# Mutating a minibinder against a plant armadillo repeat protein

The starting design was a helical minibinder of 76 residues, modelled against an armadillo repeat-containing protein from Pentapetalae.

Target sequence: MIFTNEQRQQERTGKYGSPRFQYLQELVTQFQNTTDEETKERILANLANFAYDPYNYNFLRQLNVLELFLDCMTEPNEKLVEFGVGGICNCCADQANVAIVSKFGGIPLIIQCLSSPVRNTVNYALGALYYICNEFNKEEILKPEVVDTIKRYAAAEEVSASFSNLAKAFLDKHLSKN

Starting binder sequence: MREKIINMFREFISELSEAKPEDRSEIRDEVLEELEEEGASDAIKELAVEVYEYIANDDLNPNAIFELQQILDEEE

A model of the two together, with the target as the first chain:
Amino acid sequence: MIFTNEQRQQERTGKYGSPRFQYLQELVTQFQNTTDEETKERILANLANFAYDPYNYNFLRQLNVLELFLDCMTEPNEKLVEFGVGGICNCCADQANVAIVSKFGGIPLIIQCLSSPVRNTVNYALGALYYICNEFNKEEILKPEVVDTIKRYAAAEEVSASFSNLAKAFLDKHLSKN
Amino acid sequence: MREKIINMFREFISELSEAKPEDRSEIRDEVLEELEEEGASDAIKELAVEVYEYIANDDLNPNAIFELQQILDEEE
Repeated sequence: MIFTNEQRQQERTGKYGSPRFQYLQELVTQFQNTTDEETKERILANLANFAYDPYNYNFLRQLNVLELFLDCMTEPNEKLVEFGVGGICNCCADQANVAIVSKFGGIPLIIQCLSSPVRNTVNYALGALYYICNEFNKEEILKPEVVDTIKRYAAAEEVSASFSNLAKAFLDKHLSKN
Repeated sequence: MREKIINMFREFISELSEAKPEDRSEIRDEVLEELEEEGASDAIKELAVEVYEYIANDDLNPNAIFELQQILDEEE
């Protein structure tokens, strides 16, 4: 039986501290203190995987991890860009997280990732736009050049079924047929 | 059942990410047993194995929850 995250955290840490917050804080500290690119990549992927679980959202916000993901999306290291936009994609179904992403200029950065040569980066950008696009920001996202790019991905199933399916889902959800 | 399976995946990913490498296979086997008890399809169980493999290799899961939702939509 899978226990709740709270029960498992208590089993792992015993009588001291808040285990998840302390674990995430240590990852952020290690990321900020290392100059080794492979270590940064590993830590960022780990942080991005924690972003799937709403249990972690408040911890990630307290530790400024969303801003960290966005900062990584401007790095020359393409793995950091990939994992940064991946982290955003994993948690952007939550409206409080979307507000932070928007506040720190994340939407233009996600759109820029649609032009990446890295397939996973395109996947994460499409996923992020799928969840983030709403009535309040659609004019920023649904510009003609962005829509044309997404349509090209939707038609490119021979290149990647994954981003083709995401692109089709985006078009179906946000560009309703007349 | 849909929400329960989705929450199981989200918790599974967090648990794998925090676990020591030697503990991950037990977590995988436990979630596969619980998915079986919930009547999850082979496609859903295969996705759980794929999630395990990404995390075991220090890699990010590519849109795992989106893929899960697509499988659930097709099976409904």

The binder's first helix lay against target residues R20, Y23 and the stretch from N49 to N56. The binder's loop from D58 to N63 reached target N49, F83 and Y124, and its fourth helix met target Y52, Y131 and L166. All structures and outcomes here are computed predictions, and none has been checked by experiment.

## I55L

The predicted call on I55L was no difference from the starting design. In binder helix 3, I55 only grazed target N49, whereas leucine packed against it. Meanwhile, binder N61 lost a hydrogen bond to target N49 and its packing on Y52. The mutation was not kept.

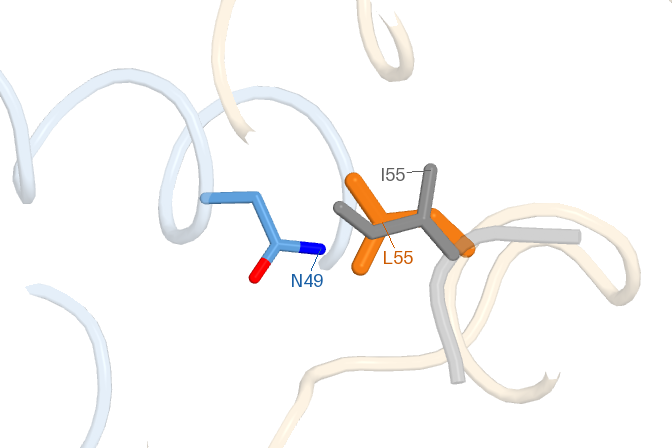
I55L beside target N49, with the old side chain gray, the new one orange and target residues blue. In every panel, a dashed line is a polar contact in that particular model; a bond that most other predictions lack is treated as absent in the text.

## L60I

The L60I change was predicted to help binding. In the binder's loop, leucine had rested on target A48, N49, F83, G86 and Y124. Isoleucine kept the last three and exchanged A48 and N49 for A45, while binder P62 gained contact with target N90. Some nearby hydrogen bonds disappeared, so a better fit to this largely nonpolar patch may have outweighed them. This variant became the current lead.

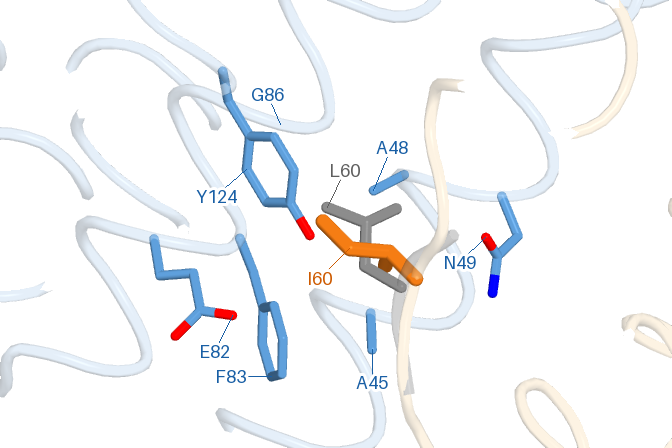
L60I with target A45, A48, N49, F83, G86 and Y124.

## E15I

Modeling suggested that, with E15I, the binder retained its affinity. In the lead, this helix 1 glutamate only brushed target M1 and I2. Isoleucine packed on target F3, but that nonpolar contact near the chain's start brought no clear benefit, and E15 stayed.

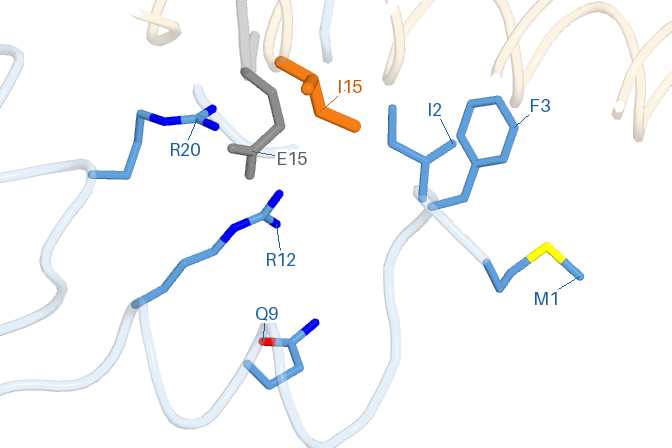
E15I near target M1, I2 and F3.

## E11I and I55S

Assessed together, E11I and I55S were predicted to underperform the current lead by a wide margin. In helix 1, I11 packed on target F3 and R12, where glutamate had only skimmed F3 and D53. S55 made no lasting target contact, and the binder shifted. Serine may have weakened the binder's own packing, but the two effects could not be separated. Neither mutation was kept.

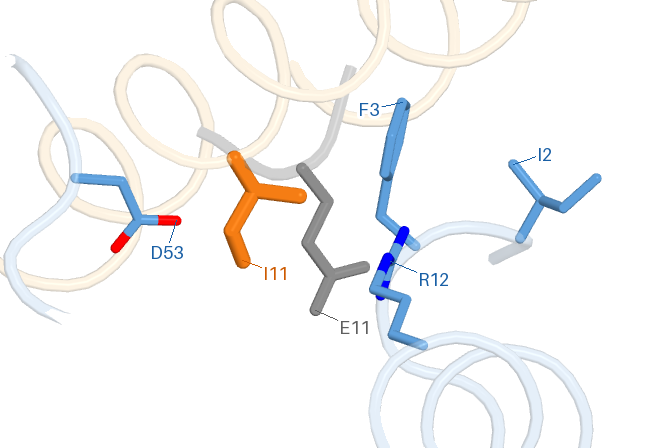
E11I with target I2, F3, R12 and D53.

## E18G and P62E

Predicted binding strength for the E18G and P62E variant was far lower than for the current lead. In helix 1, glycine gave up a salt bridge to target R20 and most contact with Y23 and F50. In the loop, glutamate replaced proline's packing on target G86, C89, N90 and Y124 with a hydrogen bond to N123. Either loss could have been costly, and both mutations were dropped.

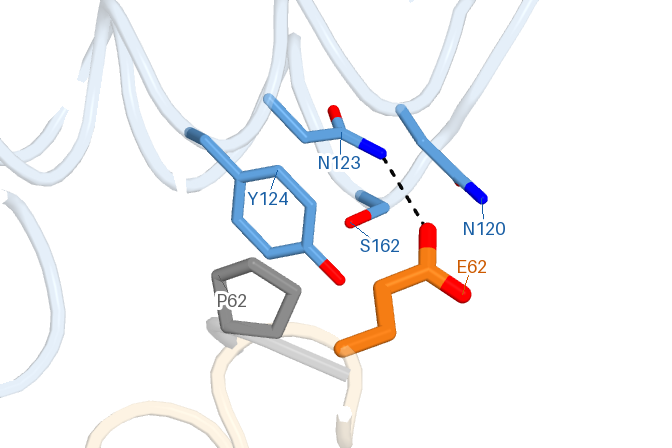
P62E near target N123 and Y124, with the old binder laid onto the new pose.

## S14D

The predicted call on S14D was better binding. This helix 1 serine had touched target F50 and hydrogen-bonded to D53 and N56. Aspartate kept the N56 bond, packed on target R20 and D53, and formed a salt bridge with R20. Reaching R20 may have made up for sitting beside the negatively charged D53. The current lead now carried L60I and S14D.

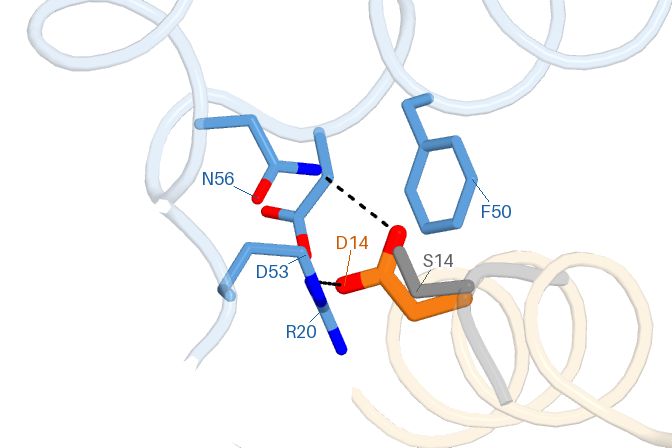
S14D among target R20, F50, D53 and N56.

## N61F

The N61F change was predicted to hurt binding. In the lead, this loop asparagine had little contact with target N49 and Y124. F61 made a backbone hydrogen bond to target Y52, but the binder moved and its helix 1 lost contacts with target R20, Y23 and Y52. The ring may have been too bulky here, and it was not kept.

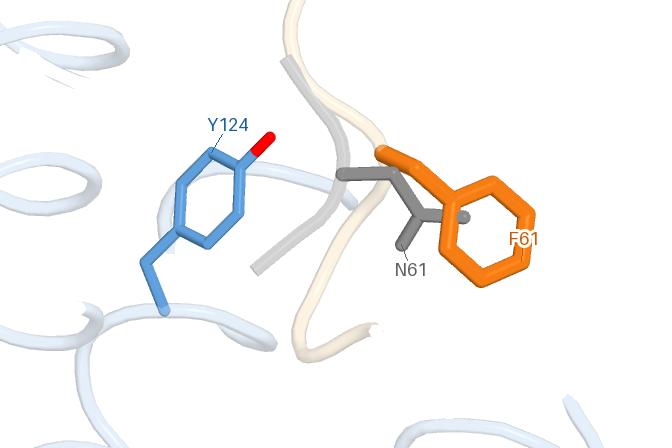
N61F beside target Y124.

## I55T

Modeling suggested that, with I55T, the binder lost much of its affinity. Threonine, like isoleucine, hardly met target N49, yet the binder shifted and its P62 left target G86 and C89. Since leucine was tolerated and the serine-containing variant also fared badly, position 55 probably needed a sizeable hydrophobic side chain to support the binder's own structure. I55 stayed.

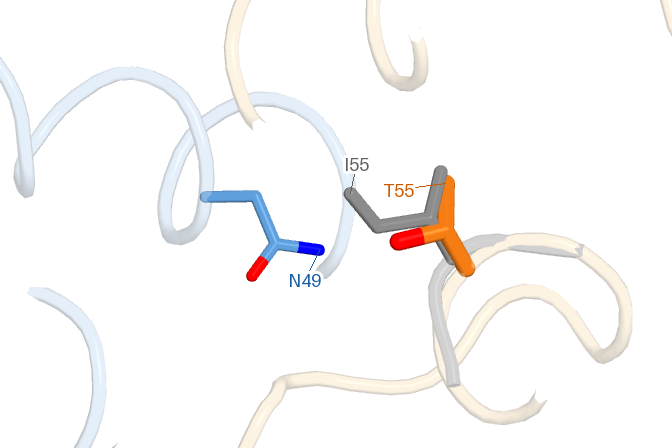
I55T beside target N49.

## N61A and P62L

Assessed as a pair, N61A and P62L were predicted to outperform the current lead. A61 formed backbone hydrogen bonds to target N49 and Y52, where asparagine had made only glancing contacts. L62 kept proline's packing on target Y124 and traded G86, C89 and N90 for N123. Binder N63 also gained a backbone bond to target Y52. The loop seemed to settle more snugly, though neither mutation could be credited alone. Both joined L60I and S14D in the lead.

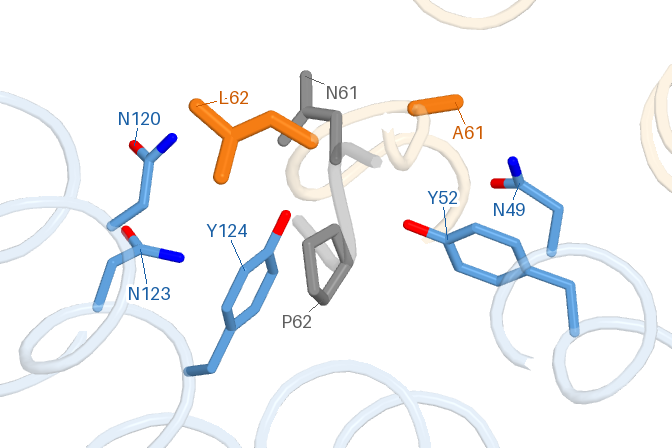
N61A and P62L with target N49, Y52, N123 and Y124, the old binder laid onto the new pose.

## I65Q

Binding strength for the I65Q variant was computed to be level with the current lead. In helix 4, glutamine preserved isoleucine's packing on target Y52 and also reached Y131. Binder A61 and N63 lost their backbone bonds to target Y52, so gains and losses may have cancelled. I65 was retained.

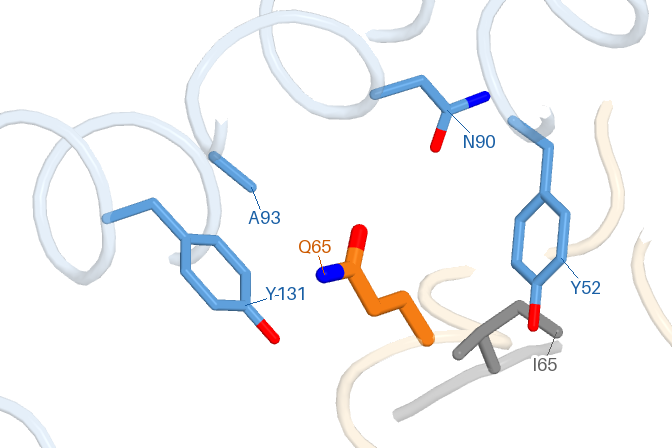
I65Q with target Y52 and Y131.

## E18K

The predicted call on E18K was worse binding. Lysine still touched target F50, but lost Y23 and replaced the salt bridge to R20 with a meeting of positive charges. Binder D14 also stopped packing on target R20 and D53. Repulsion was a likely cause, consistent with the poor showing of the glycine-containing variant, which also lacked the bridge. E18 stayed.

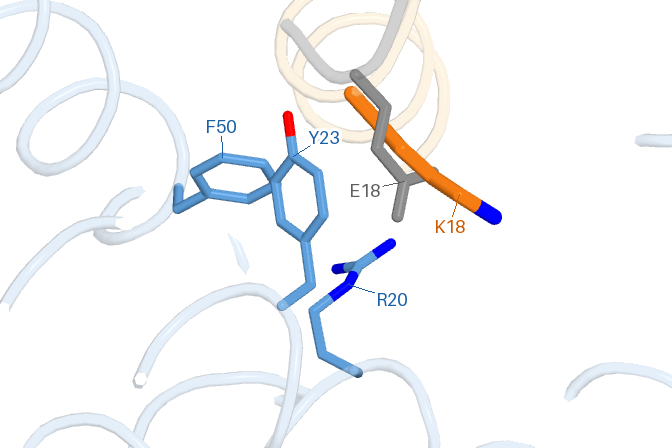
E18K with target R20, Y23 and F50.

## I60T

The I60T change was predicted to hurt binding severely. Threonine kept target A45, F83 and Y124, even hydrogen-bonding to Y124, but lost A48 and G86. The new bond apparently could not compensate for a smaller, more polar side chain on a patch that had accommodated leucine and isoleucine. The lead was unchanged.

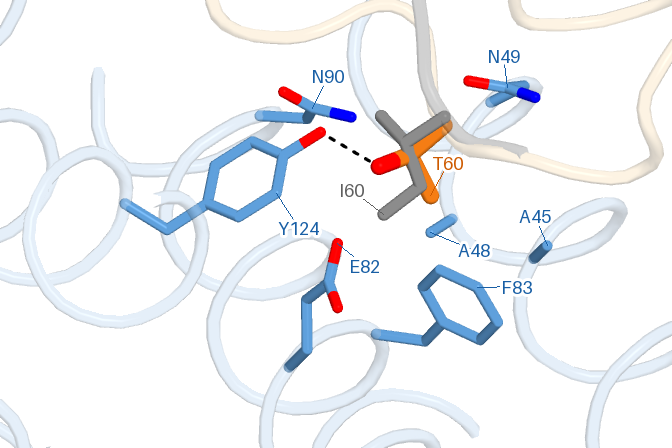
I60T with target A45, A48, F83 and Y124.

## I13R

Modeling suggested that, with I13R, the binder's affinity fell sharply. In helix 1, isoleucine had packed on target N49 and Y52. Arginine kept Y52 and hydrogen-bonded to N49, but binder A61 and N63 lost their backbone bonds to target Y52. A long, charged side chain may have disturbed the spot where helix and loop converged. It was not kept.

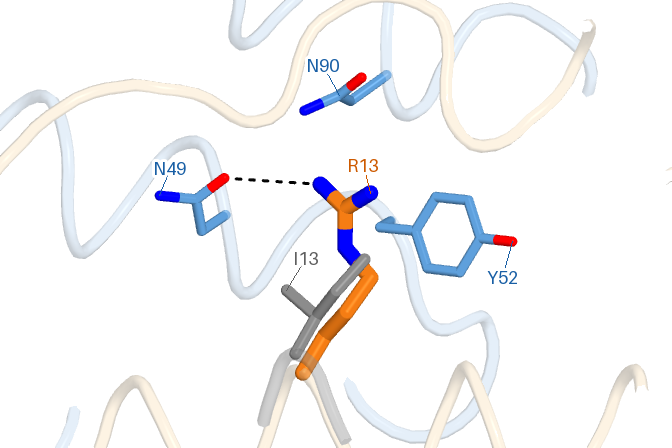
I13R with target N49, Y52 and N90.

## I60S

Assessed next, I60S was predicted to fall far short of the current lead. Of isoleucine's target partners, serine kept only F83. The binder shifted, and its S17 and A61 lost backbone bonds to target N46 and Y52, respectively. As with threonine, the likely problem was too little hydrophobic bulk to anchor the loop. I60 stayed.

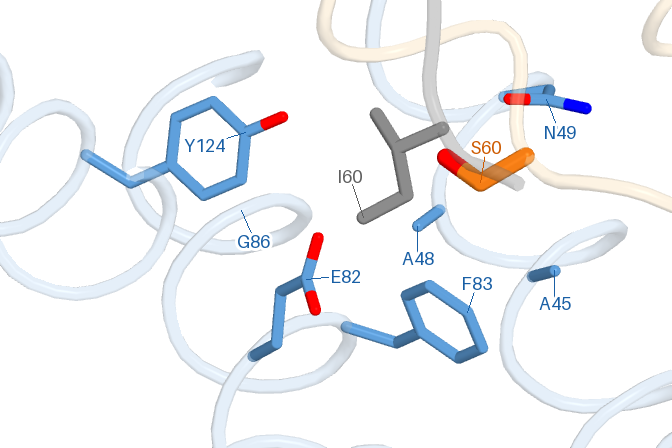
I60S with target A45, A48, F83, G86 and Y124.

## D14F

Predicted binding strength for the D14F variant was far lower than for the current lead. No reliable bound arrangement emerged, so contacts could not explain the result. Plausibly, a large ring without hydrogen-bonding groups did not fit the polar site formed by target R20, D53 and N56. The mutation was dropped.

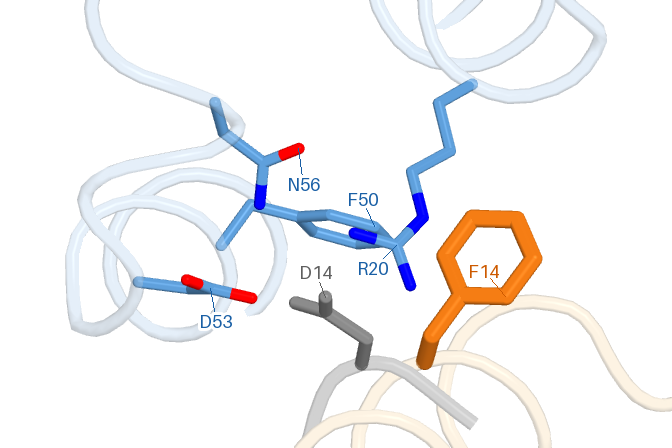
D14F with target R20, F50, D53 and N56.

## R10K

The predicted call on R10K was worse binding. In helix 1, lysine kept the positive charge and arginine's packing on target D53 and P54, and added Y52. Elsewhere, binder N63 lost a hydrogen bond to target S162, and binder A64 stopped packing on target Y52. The local contacts offered no clear explanation, and R10 stayed.

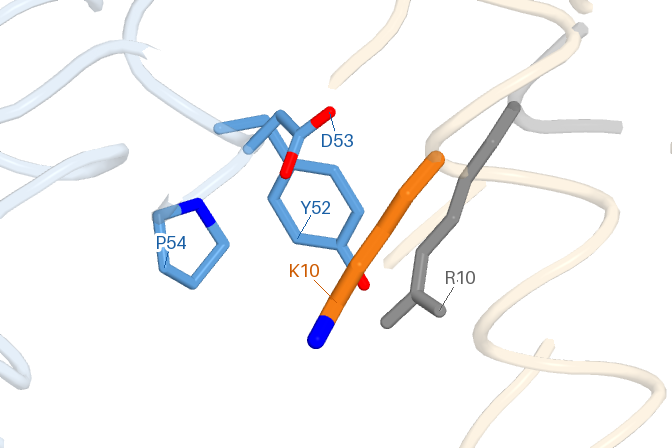
R10K with target Y52, D53 and P54.

## D14N

The D14N change was predicted to be neutral for binding. Asparagine still packed on target R20 and hydrogen-bonded to N56. It gave up the salt bridge, but replaced the repulsion from target D53 with a hydrogen bond. This suggested that a polar group reaching R20, which serine had not done, mattered more than charge itself. D14 was retained.

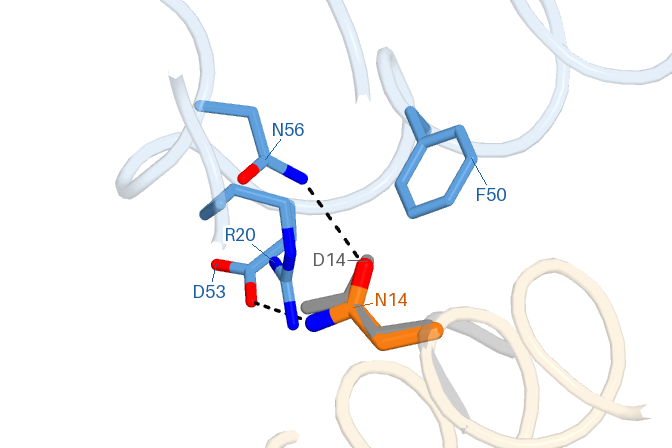
D14N among target R20, F50, D53 and N56.

## The final design

The best design carried S14D, L60I, N61A and P62L. It was predicted to bind far better than the starting design, and its interface was modelled with confidence.

Final binder sequence: MREKIINMFREFIDELSEAKPEDRSEIRDEVLEELEEEGASDAIKELAVEVYEYIANDDIALNAIFELQQILDEEE

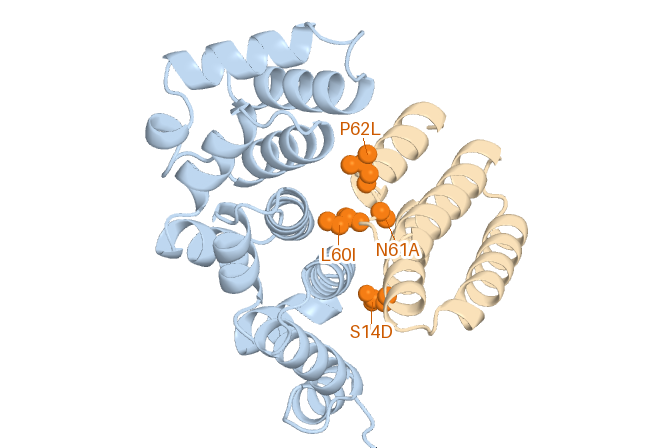
The whole final complex, with the target pale blue, the binder pale orange and side chains that differ from the start as orange spheres.

## What this target wants from a binder

The predictions favored a hydrophobic anchor at binder position 60, set against target A45, A48, F83, G86 and Y124. Isoleucine did better than leucine, while threonine and serine did far worse. Beside it, binder A61 and L62 were favored as a pair, with the backbone of binder residues 61, 63 and 64 hydrogen-bonding to target Y52. Phenylalanine at 61 was disfavored.

Along binder helix 1, the predictions favored aspartate or asparagine at 14 for target R20, D53 and N56, and glutamate at 18 for target R20, Y23 and F50. They also preferred isoleucine at 13 against target N49 and Y52, and arginine over lysine at 10. The substitutions to avoid were a bulky ring at 14 and a positive charge at 13 or 18.

Binder position 55 appeared to need isoleucine or leucine despite its limited target contact, whereas positions 15 and 65 each tolerated a change in polarity. Overall, the predictions favored a well-filled nonpolar patch and polar groups matched to the site around target R20; a new hydrogen bond or packing contact was no guarantee of improvement.